# Fitting a minibinder to aromatic rings and charges on a DUF1885 protein

How does one small protein satisfy a surface that is oily in one place and charged in the next? The target, a DUF1885 domain-containing protein from Bacillales, sets aromatic rings close to arginine, lysine and glutamate. A partner has to cover the rings without stranding charges away from water.

Target sequence: MNRSIFVKLVKGSKQSEISLQQVKDLLHKYIEIFNKDGEQFDWDGYHNAVFPYNLEIKKEDDTEYLYLNAKDPLYNYILIGVGTEGDSSFIQIVIPDEDHCTIGDRQKAVEFARYLGKQLKAEVKLFNDRVMYFNPRK

The starting binder, a helical design of 70 residues: QSLADYEKLFEAGFNAGYRPLLLLFYHRGLISAEQYERLLQRFDAVDPEDEEAERRVFQRTIAILRRIEQ

Folding the sequences together gives this model.
Amino acid sequence: MNRSIFVKLVKGSKQSEISLQQVKDLLHKYIEIFNKDGEQFDWDGYHNAVFPYNLEIKKEDDTEYLYLNAKDPLYNYILIGVGTEGDSSFIQIVIPDEDHCTIGDRQKAVEFARYLGKQLKAEVKLFNDRVMYFNPRK
Amino acid sequence: QSLADYEKLFEAGFNAGYRPLLLLFYHRGLISAEQYERLLQRFDAVDPEDEEAERRVFQRTIAILRRIEQ
Repeated sequence: MNRSIFVKLVKGSKQSEISLQQVKDLLHKYIEIFNKDGEQFDWDGYHNAVFPYNLEIKKEDDTEYLYLNAKDPLYNYILIGVGTEGDSSFIQIVIPDEDHCTIGDRQKAVEFARYLGKQLKAEVKLFNDRVMYFNPRK
Repeated sequence: QSLADYEKLFEAGFNAGYRPLLLLFYHRGLISAEQYERLLQRFDAVDPEDEEAERRVFQRTIAILRRIEQ
């Protein structure tokens, strides 16, 4: 099983490049959007279930990435990085290997990928190599 | 907050996943602990990349919620 989902910026996407900070900002927007839907309930349990990770920026060998460290035992971690292919960028979402991945991490990774794909009008290559298209009509 | 409001949130909340909504429904007493665990087991058995399977669990969940409202 592939451990990565790729969110590719293509022709028709909202932008051709993306920085790690922009991905972090989109994740904060994700939290804001879905917590706003639950605001009338005023319950921290819901907010933590929407985004069950603490988000940190980490750096290895001059490469920065987002480290989403679980704050709930149903999850472990997710890594999110950015890269470039030709003139365009992609986001890579990585889950733990099979021995350490939870169903929760896998579920949230797909949920994050769908969200980012919609926000950026991108192409999303899932763990099973299926592609979701969010750019304008083929 | 009415059950209809929760159903609208659940139907719209596919991108945030079903877990937060199921937990909220349980926390608010809209479903029992047994119902919460059963629904969670059904959701956790689904491949998240299999949209049709997720939709079936979604439809089952909505049917249960509608029976509770009655």

All structures and binding effects here, however believable, come from computation and not measurement. Each mutant is compared with the template, meaning the best design so far.

## Leu21Pro/Glu49Lys

What do a proline in the binder's helix 2 and a reversed loop charge do? Predicted affinity decreases, and the mutant cannot be placed reliably. In the template, binder Glu49 forms a salt bridge with target Arg106 and hydrogen-bonds to the backbone of target Phe127 and Asn128. Lysine would probably repel that arginine, although proline could also distort the helix.

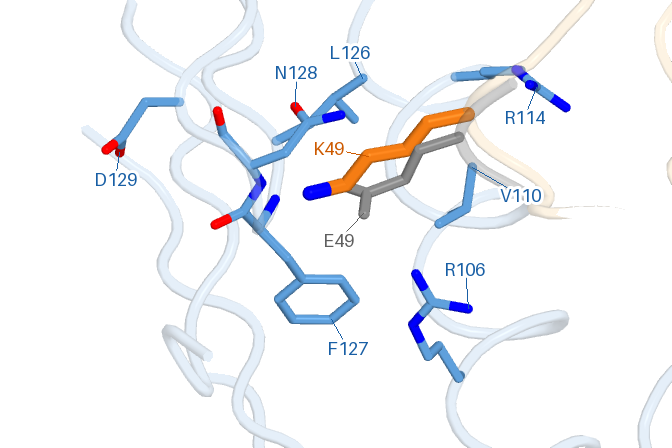
Glu49Lys laid onto the earlier pose near target Arg106, Phe127 and Asn128, with the old side chain gray, the new one orange and target residues blue. In every panel, a dashed line is a polar contact in that particular model; the text counts only contacts that most of the models share.

## Leu21Phe/Phe43Trp

How do larger side chains fare in helices 2 and 3? Predicted binding is essentially unchanged. Binder residue 21 only grazes target Tyr46 either way. Phe43 rests against target Gln107, while its tryptophan replacement just brushes Gln107 and Glu111. The added bulk apparently finds little to cover, and the template stays.

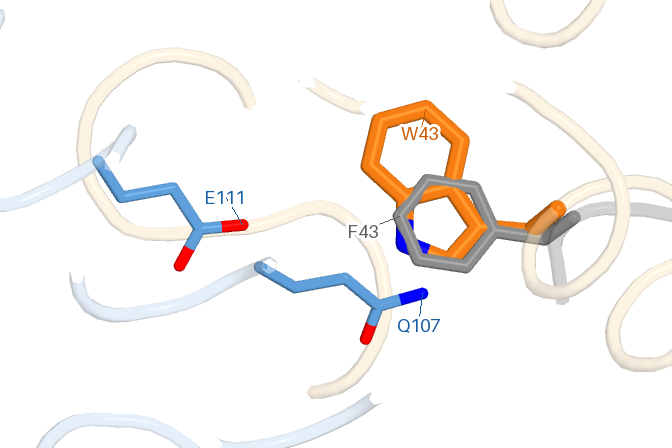
Phe43Trp with target Gln107 and Glu111.

## Ala12Phe/Pro20Leu

What about hydrophobic swaps in helices 1 and 2? The pair is predicted to boost binding greatly, and this mutant becomes the template. Binder Ala12 has no lasting contact, but Phe12 lies against target Ile33 and Phe34. Leu20 keeps proline's contacts with target Tyr46, Ala49 and Val50 and adds Phe34.

The pose shifts too. Binder Leu9 moves from target Phe41 to Phe34, and the backbones of binder Glu11 and Phe14 gain hydrogen bonds to target Lys118 and Glu111, respectively. Fuller burial of the oily patch is a likely explanation, though neither swap can take the credit alone.

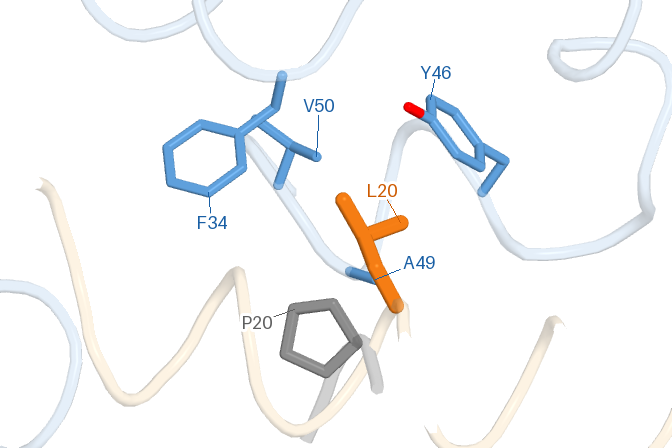
Pro20Leu with target Phe34, Tyr46, Ala49 and Val50.

## Arg19Leu/Asp44Tyr

What happens when charges in helices 2 and 3 give way to neutral side chains? The mutant ranks far worse. Binder Arg19 and Asp44 both hydrogen-bond to target Gln107. Leu19 retains only a contact with target Ala49, while Tyr44 leans on target Leu74, Ile103 and Gln107. The new packing does not seem to repay the lost side-chain hydrogen bonds.

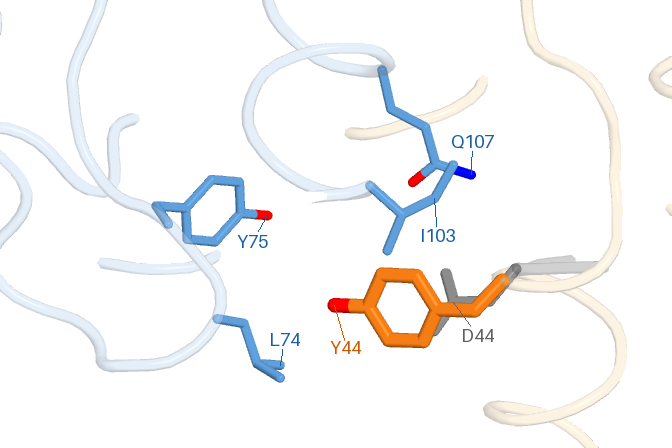
Asp44Tyr with target Leu74, Tyr75, Ile103 and Gln107.

## Ala16Leu

How does leucine do near the start of helix 2? It is expected to hurt badly, and no dependable pose emerges. Binder Ala16 sits against target Phe34 while its backbone hydrogen-bonds to target Glu111. So close an approach probably leaves room for little more than a methyl group.

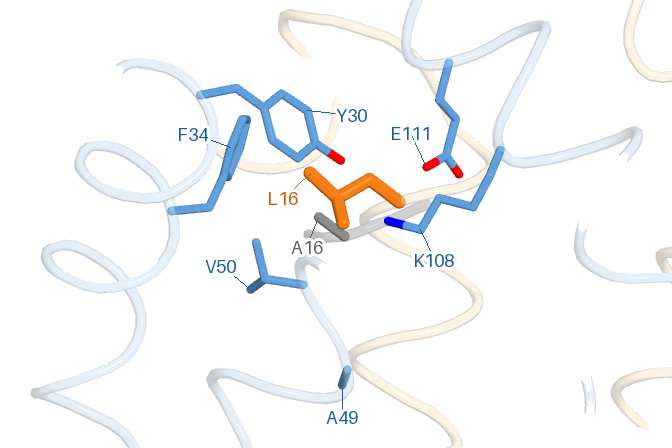
Ala16Leu with target Tyr30, Phe34, Val50 and Glu111.

## Leu9Ser/Phe43Tyr

What comes of introducing hydroxyl groups in helices 1 and 3? Predicted binding is sharply reduced, and the placement becomes uncertain. Binder Leu9 helps cover target Phe34, which small, polar serine would do poorly. Phe43 now hardly reaches target Gln107, so the leucine is the likelier loss, though the swaps are not separated.

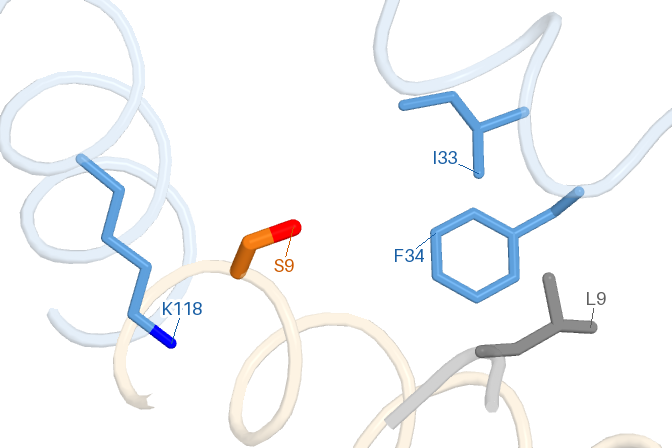
Leu9Ser laid onto the earlier pose near target Ile33, Phe34 and Lys118.

## Gly13Glu

What does glutamate do between helices 1 and 2? Predicted affinity decreases steeply, with no trustworthy pose. Binder Gly13 lies just within reach of target Phe34 and Glu111. Glutamate might crowd the ring, repel the target's acid or strain a turn suited to glycine.

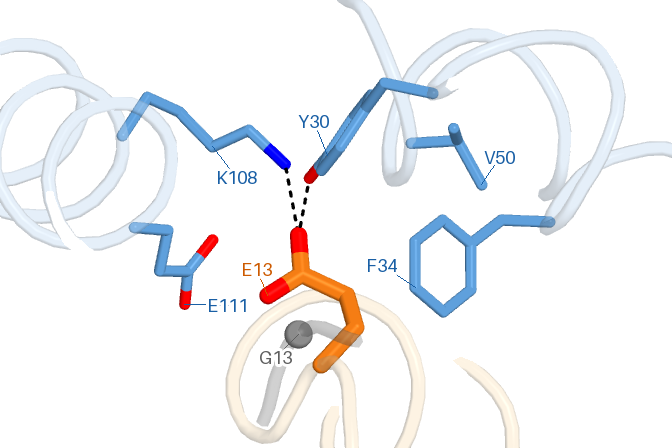
Gly13Glu with target Phe34, Lys108 and Glu111.

## Arg28Lys

Does the type of positive charge matter late in helix 2? Predicted binding stays about level, and the template is kept. In this pose, neither arginine nor lysine at binder position 28 makes steady contact with the target, which fits the indifference.

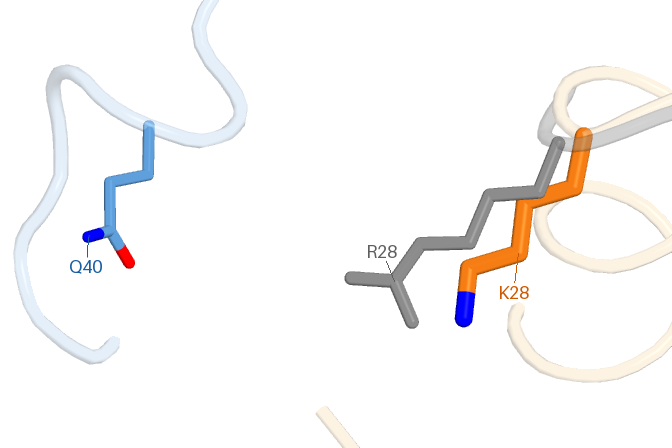
Arg28Lys with target Gln40.

## Leu23Ile/Glu51Tyr

How about an isomer in helix 2 and a ring in helix 4? The mutant ranks much worse and has no convincing placement. Binder Leu23 skims the target stretch from Trp43 to Tyr46, and Glu51 lies against target Arg114. Isoleucine branches nearer the backbone and suits helices less well, while tyrosine removes a negative charge beside an arginine. Either could be responsible.

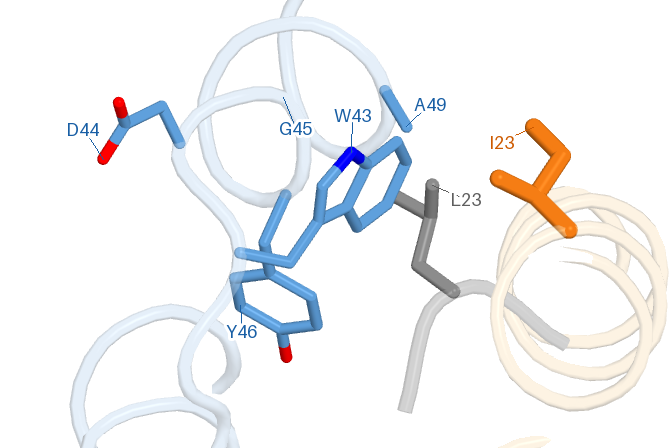
Leu23Ile with target Trp43, Asp44, Gly45, Tyr46 and Ala49.

## Arg28Gln/Asp50Trp

What follows from neutralizing a helix 2 arginine and a loop aspartate? The pair is predicted to diminish binding severely, leaving the pose in doubt. Binder Arg28 has no stable partner on the target, and Asp50 only brushes target Arg114, so contacts explain little. Tryptophan may disturb the loop that carries binder Glu49.

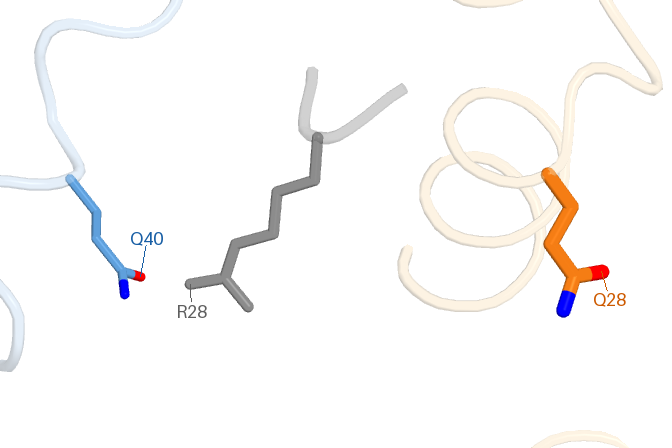
Arg28Gln laid onto the earlier pose near target Gln40.

## His27Ser/Asp50Gln

And with serine in helix 2 and glutamine in that loop? Predicted affinity decreases greatly, again without a reliable pose. Binder His27 rests on target Trp43 and hydrogen-bonds to the backbone of target Asp44, and serine is probably too short to do both. This mutant also shares the loss of binder Asp50 with the previous one, so that acid may matter more than its light contact suggests.

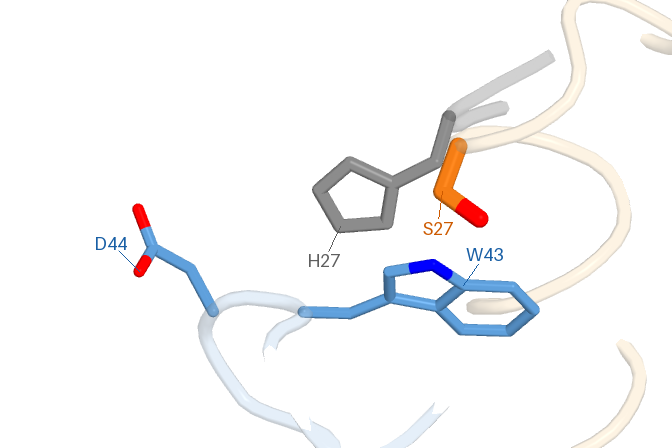
His27Ser laid onto the earlier pose near target Trp43 and Asp44.

## Gln1Met/Phe12Val

What is the effect of methionine at the N-terminus and valine in helix 1? Together they are expected to hurt considerably, and the binder cannot be positioned with confidence. Binder Gln1 scarcely meets target Asp37 and Gln40, whereas Phe12 covers target Ile33 and Phe34. Losing that ring is the more plausible cause, since valine has less reach and is a poorer helix former.

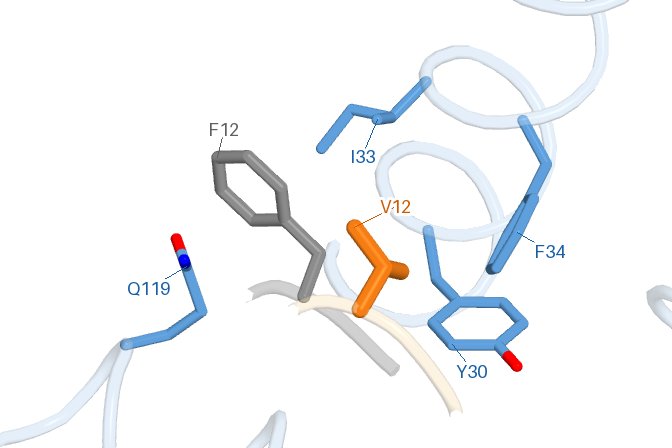
Phe12Val with target Tyr30, Ile33 and Phe34.

## Leu24His

How does histidine fare midway along helix 2? Predicted binding is improved, and the mutant becomes the template. Binder Leu24 lies against target Trp43, but His24 only grazes target Tyr46. Elsewhere, binder Phe14 settles against target Arg114. The local contacts do not explain the gain, though a polar ring may suit a partly exposed position.

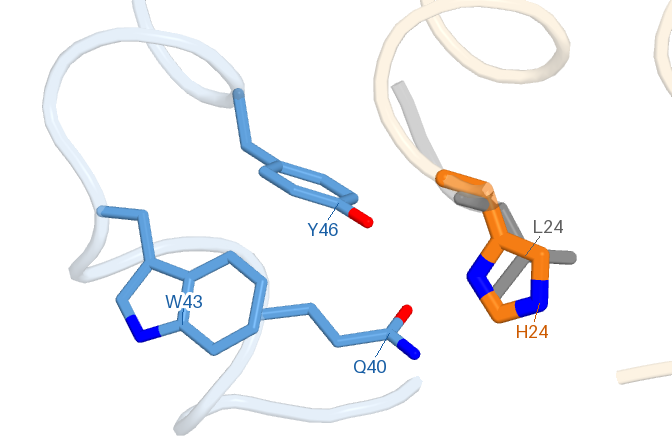
Leu24His with target Gln40, Trp43 and Tyr46.

## Leu9Tyr

What does tyrosine alone do in helix 1? It ranks worse. Binder Leu9 now contacts target Ile33 and Phe34, while Tyr9 keeps Phe34, gives up Ile33 and hydrogen-bonds to target Asp37. Binder Phe14 also comes off target Arg114, and binder Leu23 off target Tyr46. In this template, the new bond seems not to offset the looser packing.

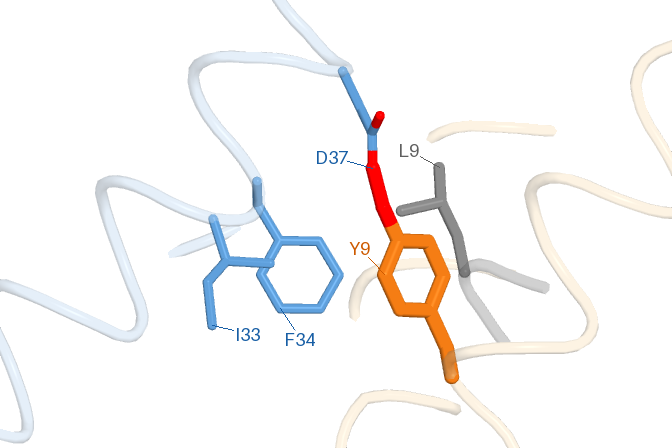
Leu9Tyr, with the old binder laid onto the new pose, near target Ile33, Phe34 and Asp37.

## Asp44Thr/Glu49Asn

Can neutral polar residues stand in for acids in helix 3 and the following loop? Predicted binding is heavily reduced. Binder residue 44 trades its hydrogen bond to target Gln107 for contact with target Ile103. Asn49 only hovers near target Leu126, Phe127 and Asn128, without glutamate's hydrogen bonds or its salt bridge to target Arg106. The pose shifts, and binder Glu11 and Phe14 lose their backbone hydrogen bonds to the target. The acids appear to help hold the whole binder in register.

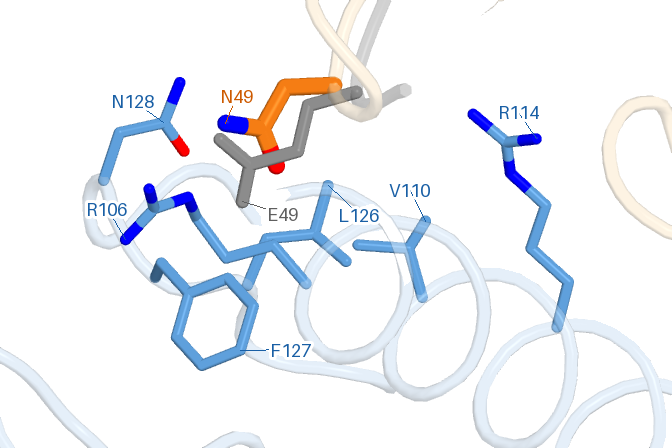
Glu49Asn with target Arg106, Leu126, Phe127 and Asn128.

## Leu9Tyr/Ala16Lys

What if that tyrosine is joined by lysine in helix 2? The mutant ranks far worse, with no credible pose. Binder Ala16 nestles against target Phe34 and Val50, where lysine would force a long, charged chain into oily surroundings. Tyrosine alone costs less and leucine at position 16 is also very unfavorable, so crowding there is the likely problem.

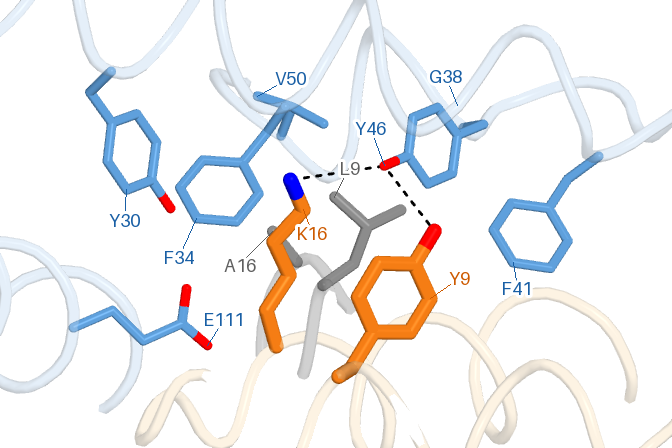
Ala16Lys and Leu9Tyr with target Phe34, Tyr46, Val50 and Glu111.

## Asn15Met

How does methionine compare with asparagine early in helix 2? The swap is predicted to diminish binding markedly, and the pose is no longer dependable. Binder Asn15 hydrogen-bonds to target Gln107 and Lys108, and through its backbone to target Glu111. Methionine lacks the amide group, so it probably leaves polar partners unsatisfied.

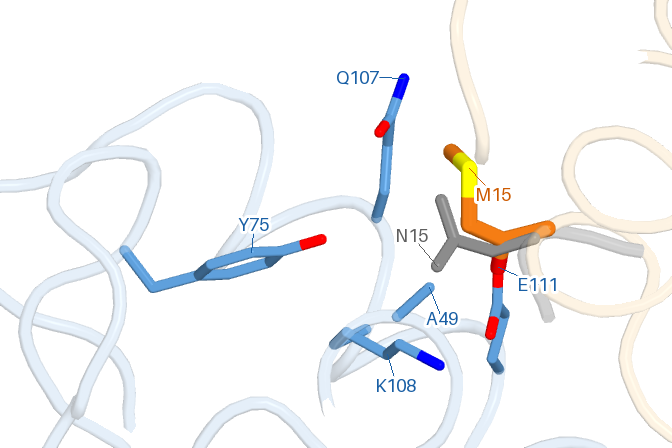
Asn15Met with target Gln107, Lys108 and Glu111.

## Leu9Tyr/Phe14Pro

What if the tyrosine is paired with proline at the start of helix 2? Predicted affinity increases, and this mutant becomes the template. Binder Tyr9 contacts target Phe34 but not Ile33. Pro14 only skims target Glu111 and Arg114, giving up phenylalanine's backbone hydrogen bond to the former and its packing against the latter. Meanwhile, binder Asn15 gains contact with target Glu111 and binder Glu49 with target Val110, although binder Arg19 comes close to the like-charged target Lys108.

Since Leu9Tyr alone ranks worse, the benefit presumably comes from proline or from the combination. Proline often suits a helix's first turn and may steady this one.

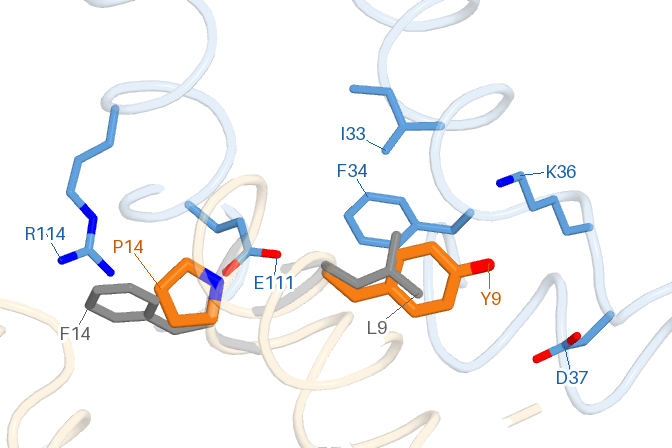
Leu9Tyr and Phe14Pro with target Ile33, Phe34, Glu111 and Arg114.

## The resulting design

The best design overall carries Leu9Tyr/Ala12Phe/Phe14Pro/Pro20Leu/Leu24His. It ranks far better than the start, and its interface is predicted with confidence.

Its sequence: QSLADYEKYFEFGPNAGYRLLLLHFYHRGLISAEQYERLLQRFDAVDPEDEEAERRVFQRTIAILRRIEQ

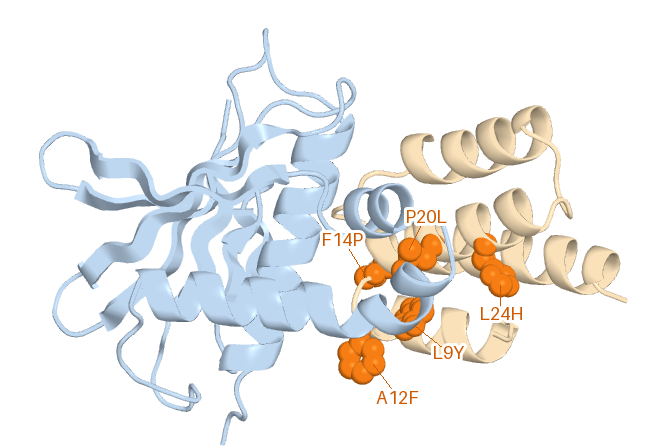
The final complex, with the target pale blue, the binder pale orange and the side chains that differ from the start as orange spheres.

## What this target wants

The predictions favor hydrophobic cover for target Ile33, Phe34, Tyr46, Ala49 and Val50, supplied chiefly by binder Phe12 and Leu20. Binder position 9 seems to need a large side chain against Phe34, with tyrosine favored only alongside Pro14. Close by, small residues are preferred: glycine at binder position 13 and alanine at 16. At the edge, histidine is favored over leucine at binder position 24.

On the polar side, the predictions favor keeping binder Asn15, Arg19 and Asp44 as hydrogen-bond partners for target Gln107. They also favor an acidic loop, with binder Asp47 and Glu49 paired with target Arg106 and Glu49 reaching the backbone of target Phe127 and Asn128. Binder Glu51 and Glu54 extend this pairing to target Arg130 and Arg114, respectively. Several of these preferences rest on paired swaps or on contacts alone.

The changes to avoid, by these predictions, are bulk or charge at binder positions 13 and 16, oily replacements for the partners of target Gln107, and loss of the acids facing the target's arginines.